The target was a gamma-glutamylcyclotransferase AIG2-like domain-containing protein from Nitrosococcus, possibly a single domain of it. Its site combined an aromatic-lined pocket, a cluster of basic side chains and neighbouring loops.

Target sequence: MVEREKALLYYFAYGSNMAVERLRARVPSARRIVTARLMGYALRFHKKGMDGSGKCDVVSTGNPADCVHGIVFEIATAEKPALDRVEGPRYIQQNVQLALADGNWVDAFLYVVADKRRFTDAAMKPFCWYKYHVLYGARSNGLPGDYIARIEAELEQPDGDDQRRAHEMRIYAKGAACGP

Starting binder, a 76-residue miniprotein: EETFEVENEDEFRELLREFGLDPDDFEREEDLYVYRDGDRYFAALEFPNGSFRLYRFDSADDFEAFIREARYNFDV

Structure prediction before any mutation:
Amino acid sequence: MVEREKALLYYFAYGSNMAVERLRARVPSARRIVTARLMGYALRFHKKGMDGSGKCDVVSTGNPADCVHGIVFEIATAEKPALDRVEGPRYIQQNVQLALADGNWVDAFLYVVADKRRFTDAAMKPFCWYKYHVLYGARSNGLPGDYIARIEAELEQPDGDDQRRAHEMRIYAKGAACGP
Amino acid sequence: EETFEVENEDEFRELLREFGLDPDDFEREEDLYVYRDGDRYFAALEFPNGSFRLYRFDSADDFEAFIREARYNFDV
């Protein structure tokens, strides 16, 4: 028997794609399933964007006390290429197991920086709107307050392009703002 | 848009020759290659494993949207 391809995939979002409005603009089928933790990893904003700004990545620390919080989404398999397209060549897919609050585990895929020596820099800072997306997703999905506080403490840089900043913020309520 | 995938730089050069192009005709921004001549629109991505993906766009609007996305919104 030929194994049938699954119609749905589980995707673990830990960065700006935790903001459901942003994710659905990229992948309309996305449906929130559960919050989850990637054990033994830490969140970084060190991925080198082509614009000189930092984007999220996760790194293995070897410390079981470390974890990355995020959201498991269900997406249509047919939309996987659309998600791959917006991640670009510097991220690669990995399959992972994620810890749930009830002690169970769930399998999903995520994206991580492919060649960290080439594509990360500890000095990278996200643009304010990118960090806003990450924080909005973390807050709206009820991630732990101490985890959110660590994200809030990440340094950010202004994006001098007013139109781009306004464009990125358009999915949020009127009056939402970031940076100066 | 049309998408083409090749495994290495030699195959990328061969693919581009079918369009009358060479990698040196592209403006290069690290792993992003950009080409426009009046009515033809191409972009290519170089992947860490040495493979390439070439995009051919039917319109300037689609091309410009892709280039913007590559510069600012390849993110997780």

Every structure and binding outcome described here was computed, not measured. Each variant was compared with the reference, the best design up to that point, which was initially the starting binder.

## Variant 1: positions 1, 30 and 46

Glu1→Asp/Glu30→Tyr/Glu46→Gly on the binder sent predicted binding far down. Glu1 and Glu30, both in loops, had formed salt bridges with target Arg85 and Arg90 respectively, while strand residue Glu46 grazed target Pro89. No reliable pose emerged. Lost charge pairing or a glycine-loosened strand might have been responsible.

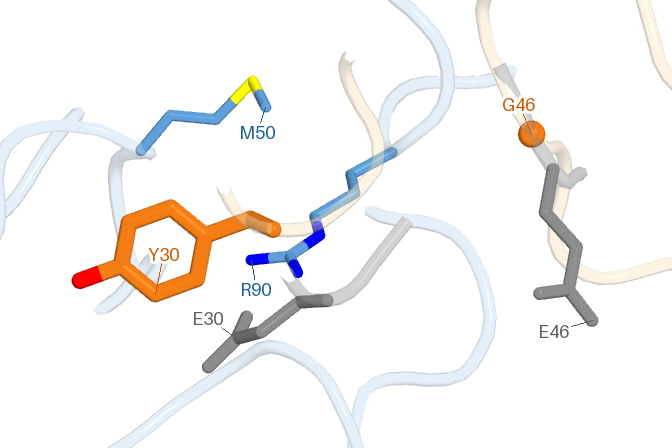
Glu30→Tyr and Glu46→Gly near target Met50 and Arg90, with old side chains gray, new ones orange and target residues blue. The close-ups each come from a single predicted structure, whose polar contacts are dashed; the text counts only contacts that most of the models share.

## Variant 2: positions 47, 71 and 75

Introducing Phe47→Tyr/Arg71→Asn/Asp75→Glu greatly decreased predicted affinity. Binder Phe47 had rested on target Pro89, and Arg71 had shared a backbone hydrogen bond with target Asp51. Asp75, in the binder's tail, had hydrogen-bonded to target Ser16 and paired with Arg22, Arg26 and Lys55. Glutamate's extra length may have misplaced that charge, but the pose was uncertain and no change was isolated.

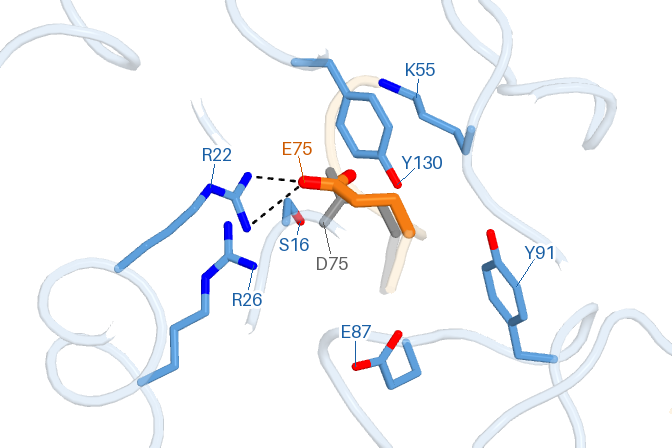
Asp75→Glu among target Ser16, Arg22, Arg26 and Lys55.

## Variant 3: positions 1, 30 and 32

With Glu1→Asp/Glu30→Leu/Leu32→Tyr, modelled affinity fell sharply. The changes shortened the binder's partner for target Arg85, removed an acid facing Arg90 and enlarged the strand residue lying against Met50. The binder could not be placed with confidence, leaving the cause open.

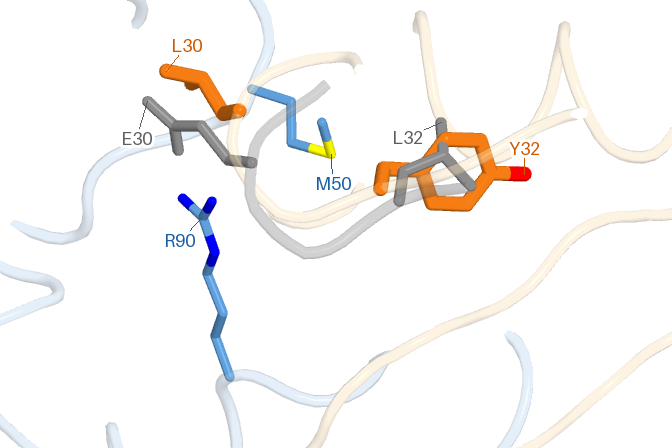
Glu30→Leu and Leu32→Tyr, laid onto the earlier design's pose, near target Met50 and Arg90.

## Variant 4: positions 47, 53 and 76

The predicted effect of Phe47→Tyr/Arg53→His/Val76→Thr was favorable, and this variant became the reference. Binder position 47 still lay against target Pro89, and position 53 had no lasting target contact before or after.

At the binder's C-terminus, Thr76 kept valine's packing against target Tyr14, Cys56 and Tyr91, though it lost Tyr111 and a backbone hydrogen bond to Tyr130. It gained a backbone hydrogen bond with Asn17 and a side-chain one with Glu87. Threonine offers a hydroxyl in a valine-like shape, which plausibly suited this partly polar pocket, although it was not tested alone.

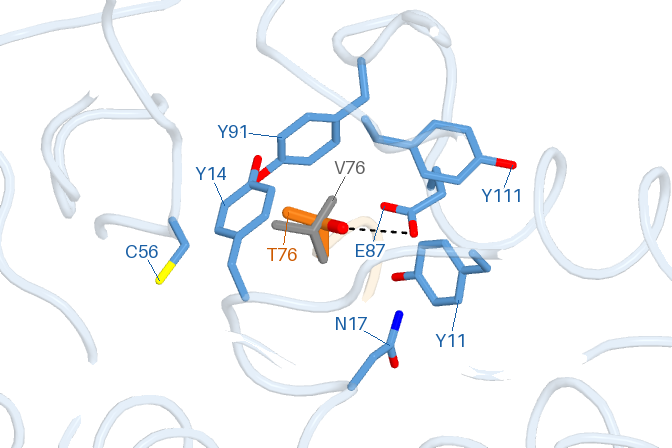
Val76→Thr among target Tyr14, Asn17, Cys56, Glu87 and Tyr91.

## Variant 5: position 74

Phe74→Tyr on the binder brought predicted binding far below the reference. Either ring lay along target Val86 through Pro89, with a backbone hydrogen bond to Lys47. However, binder Leu32 lost target Met50, and Arg71 and Tyr72 lost target Asp51. The added hydroxyl may have shifted the binder, though the local contacts did not explain so large a drop.

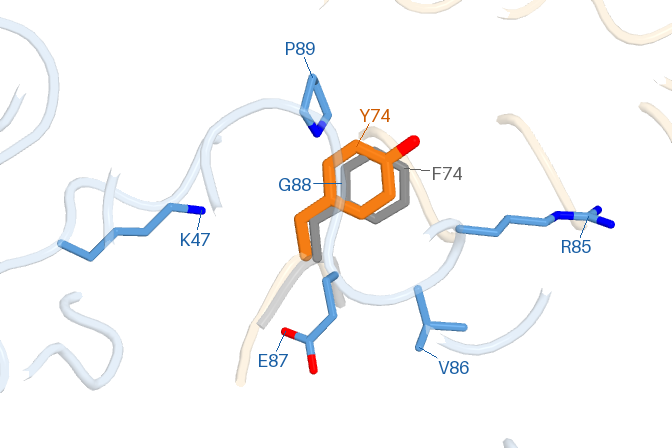
Phe74→Tyr beside target Lys47, Val86, Glu87, Gly88 and Pro89.

## Variant 6: position 72

Introducing Tyr72→Ala greatly reduced computed affinity. In the binder's second helix, the tyrosine had packed against target Asp51 and Arg164. Alanine kept the backbone hydrogen bond to target Lys55 and touched Trp129 and Arg164, but lost Asp51. Binder Asp75 also lost its backbone bond with target Val86, suggesting that the ring helped seat the tail.

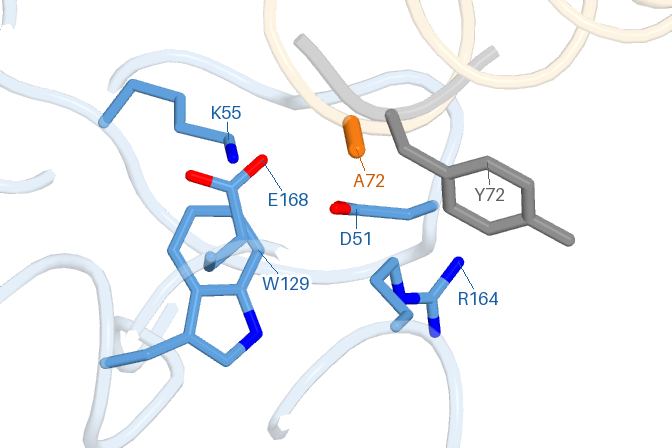
Tyr72→Ala near target Asp51, Lys55, Trp129 and Arg164.

## Variant 7: positions 1, 31 and 75

Under Glu1→Phe/Asp31→Tyr/Asp75→Gln, predicted affinity fell steeply. Binder Phe1 and Tyr31 traded salt bridges with target Arg85 and Arg90 for packing. Gln75 hydrogen-bonded to target Lys55 but lost aspartate's salt bridges and its bond to Ser16. Neutral groups probably served this basic surface poorly, though the individual costs could not be separated.

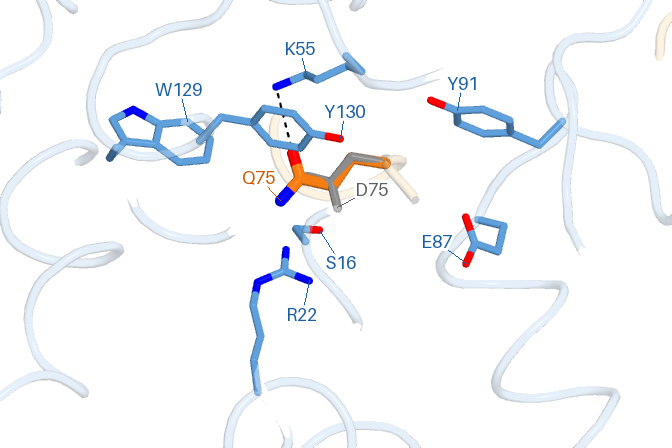
Asp75→Gln near target Ser16, Arg22, Lys55 and Tyr130.

## Variant 8: position 76

The computed effect of Thr76→Gln was strongly unfavorable. Threonine had fitted among target Tyr14, Cys56 and Tyr91 while bonding to Glu87, whereas glutamine gave no dependable pose. Since both are polar, the pocket seemed to require a compact shape.

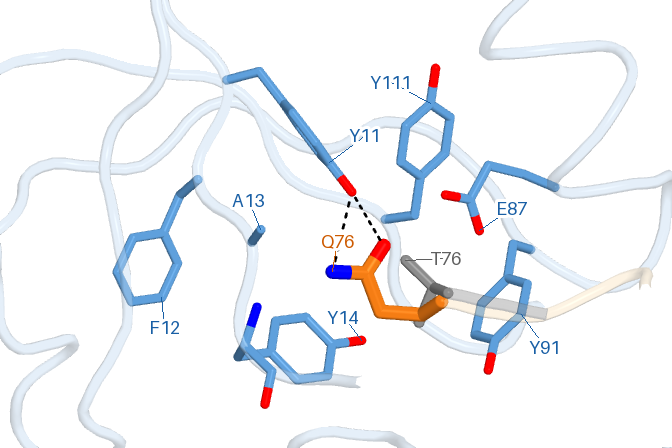
Thr76→Gln among target Tyr11, Tyr14, Glu87, Tyr91 and Tyr111.

## Variant 9: positions 57, 74 and 76

Phe57→Trp/Phe74→Asn/Thr76→Tyr on the binder drove predicted binding far down. Phe57 had only brushed target Arg85, Phe74 had covered the Val86–Pro89 stretch, and Thr76 had occupied the pocket. The new pose was unresolved. An oversized residue 76 was a plausible cause, though not an isolated one.

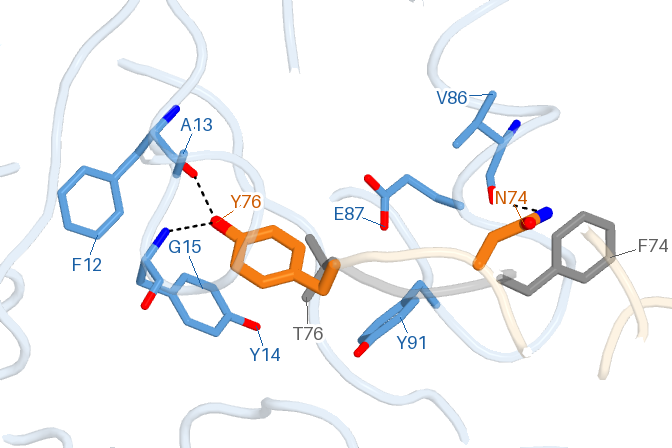
Thr76→Tyr and Phe74→Asn near target Tyr14, Val86, Glu87 and Tyr91.

## Variant 10: position 70

Introducing Ala70→Val lowered modelled affinity by a large margin. This helix position went from skimming target Met50 to packing against it, and binder Phe74 also met Met50. Meanwhile, binder Leu32 lost Met50 and Asn73 lost its hydrogen bond to target Glu168. The branched side chain may have crowded the interface or strained the helix.

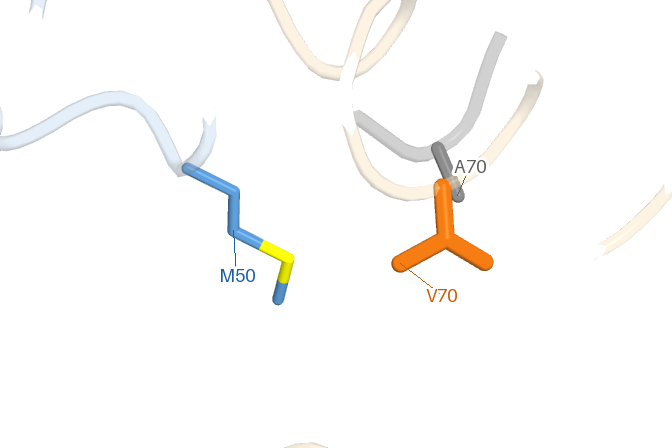
Ala70→Val beside target Met50.

## Variant 11: position 68

With Arg68→Tyr, predicted affinity rose, and the change was carried into a new reference. The arginine, in the binder's second helix, had made no persistent target contact. Tyrosine packed against target Arg164 and His167 and hydrogen-bonded to Glu168, while binder Pro48 gained contact with target Pro89. The ring and hydroxyl apparently extended the interface along this target helix, and removing a positive charge near Arg164 may also have helped.

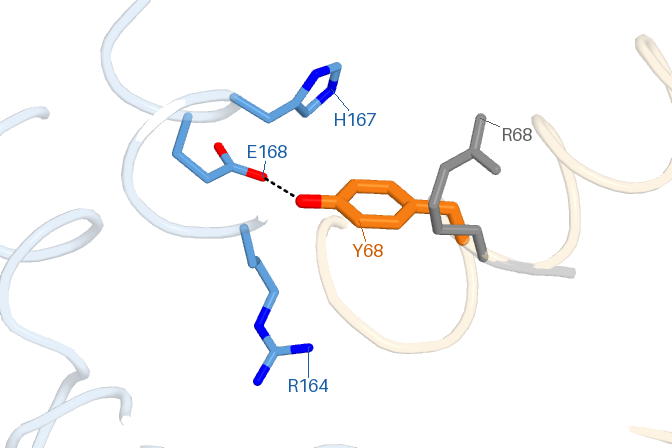
Arg68→Tyr beside target Arg164, His167 and Glu168.

## Variant 12: positions 47, 48 and 75

The modelled effect of Tyr47→Met/Pro48→Lys/Asp75→Ala was highly unfavorable. Binder Met47 still touched target Pro89, but Lys48 exchanged proline's contacts with Pro89 and Phe119 for Ala114 and Asp115. Ala75 kept its packing against target Lys55 and Tyr130 but lost the salt bridges and the Ser16 bond. The missing carboxylate was again a likely contributor.

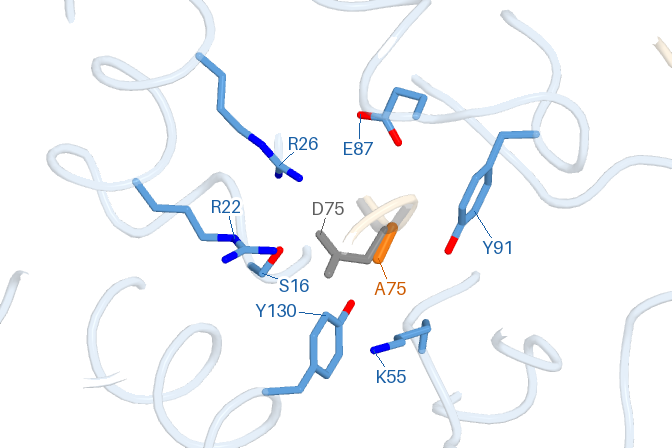
Asp75→Ala among target Ser16, Arg22, Arg26, Lys55 and Tyr130.

## Variant 13: positions 45, 73 and 74

Leu45→Tyr/Asn73→Gln/Phe74→Asn on the binder left predicted binding about flat, and the reference stayed. Tyr45 added target Gly88 to its Pro89 contact, and Gln73 preserved the hydrogen bonds to target Arg26 and Glu168. Asn74 lost Pro89 but hydrogen-bonded to the backbone of target Val86. A ring at 74 was therefore dispensable in this combination, perhaps because the new contacts compensated.

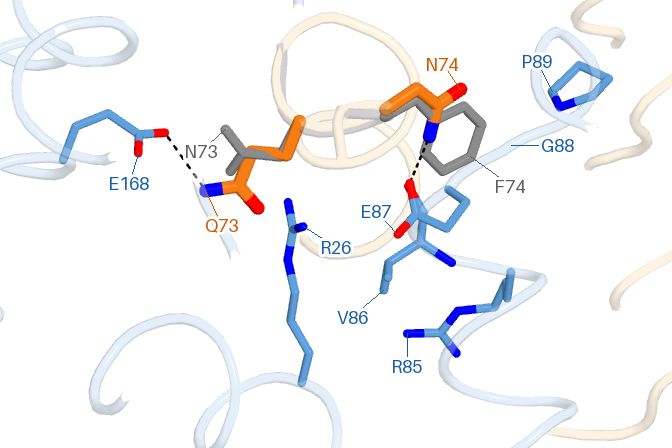
Phe74→Asn and Asn73→Gln near target Arg26, Val86, Gly88, Pro89 and Glu168.

## Variant 14: position 66

Introducing Phe66→Asp decreased predicted affinity. This helix residue replaced packing against target Arg85 with a salt bridge, but binder Glu69 switched from Arg85 to target Arg26. Binder Arg71 and Asp75 also lost backbone hydrogen bonds to target Asp51 and Arg26 respectively. The new charge pair apparently did not repay the lost ring and the rearrangement.

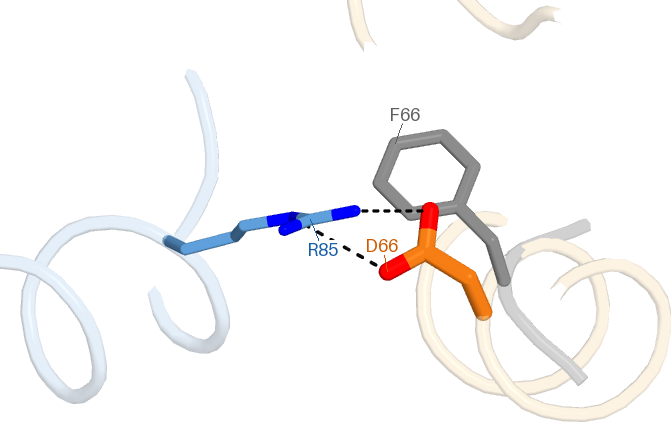
Phe66→Asp beside target Arg85.

## Variant 15: positions 30, 31 and 72

Under Glu30→Met/Asp31→Glu/Tyr72→Phe, computed affinity held roughly steady, so none of the changes was kept. Binder Met30 gave up target Arg90 for packing against Met50, while Glu31 maintained a salt bridge to Arg90. Phe72 retained the packing against target Asp51 and Arg164 without the hydrogen bond to Arg164. Together with the alanine result, this suggested that the ring mattered more than its hydroxyl.

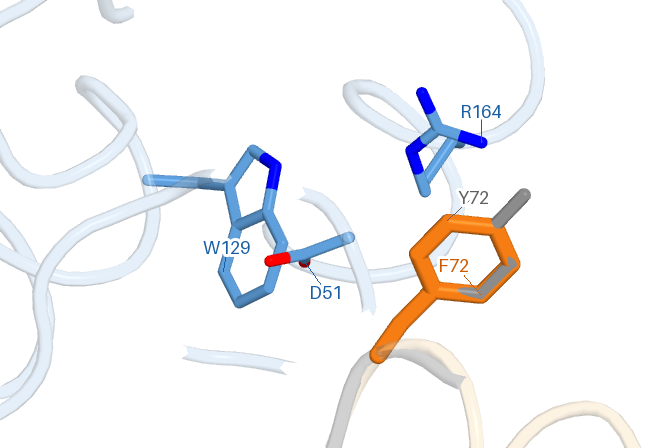
Tyr72→Phe near target Asp51, Trp129 and Arg164.

## Variant 16: position 31

The predicted effect of Asp31→Glu was essentially null, and the reference stood. Both acids touched target Pro89 and paired with Arg90, and glutamate added packing against Arg90. This binder loop seemed able to accommodate either length.

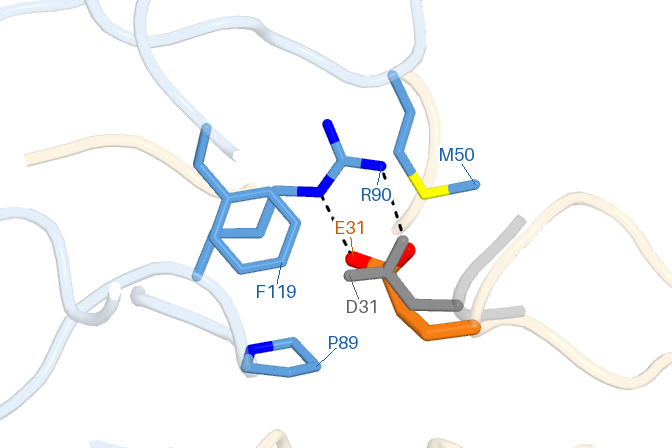
Asp31→Glu near target Met50, Pro89, Arg90 and Phe119.

## Variant 17: position 69

Glu69→Gln on the binder left predicted binding about level, and was not adopted. The helix residue lost its salt bridge with target Arg85 but still lay against Val86, implying that this charge pair contributed little.

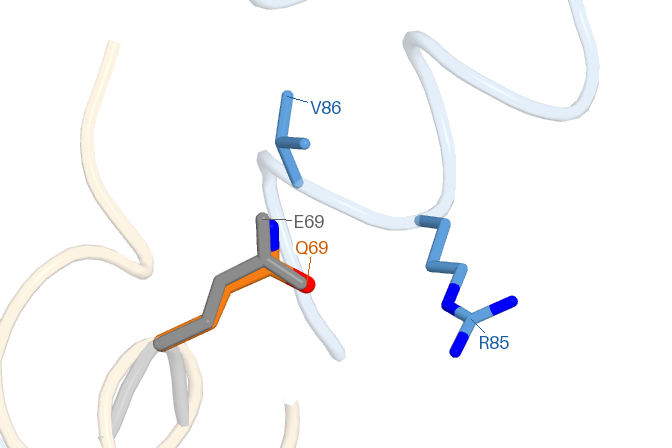
Glu69→Gln beside target Arg85 and Val86.

## The best design

Variant 11 was the best overall, carrying Phe47→Tyr/Arg53→His/Arg68→Tyr/Val76→Thr. Its predicted binding was far better than the starting binder's, with a confidently modelled interface.

Final sequence: EETFEVENEDEFRELLREFGLDPDDFEREEDLYVYRDGDRYFAALEYPNGSFHLYRFDSADDFEAFIYEARYNFDT

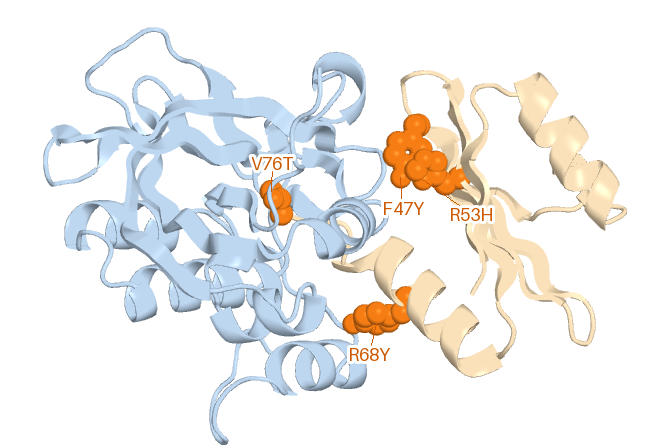
The whole final complex, with the target pale blue, the binder pale orange and side chains that differ from the start as orange spheres.

## What this target wanted

The predictions favored an interface carried by the binder's tail and second helix. Position 76 called for a compact residue, with threonine reaching target Glu87. Position 75 suited aspartate, facing target Arg22, Arg26 and Lys55, although its replacements were all tested alongside other changes. Position 74 accepted phenylalanine, or asparagine in one combination. In the helix, the predictions favored an aromatic ring at 72, alanine at 70, tyrosine at 68 against target Arg164, His167 and Glu168, and phenylalanine at 66 against Arg85. Either acid served at 31, and the charge at 69 was optional.

The predictions argued against long or bulky residues at 76, tyrosine at 74, removing the ring at 72, valine at 70 and aspartate at 66. An added contact or salt bridge was no guarantee of better predicted binding when neighbouring contacts were lost.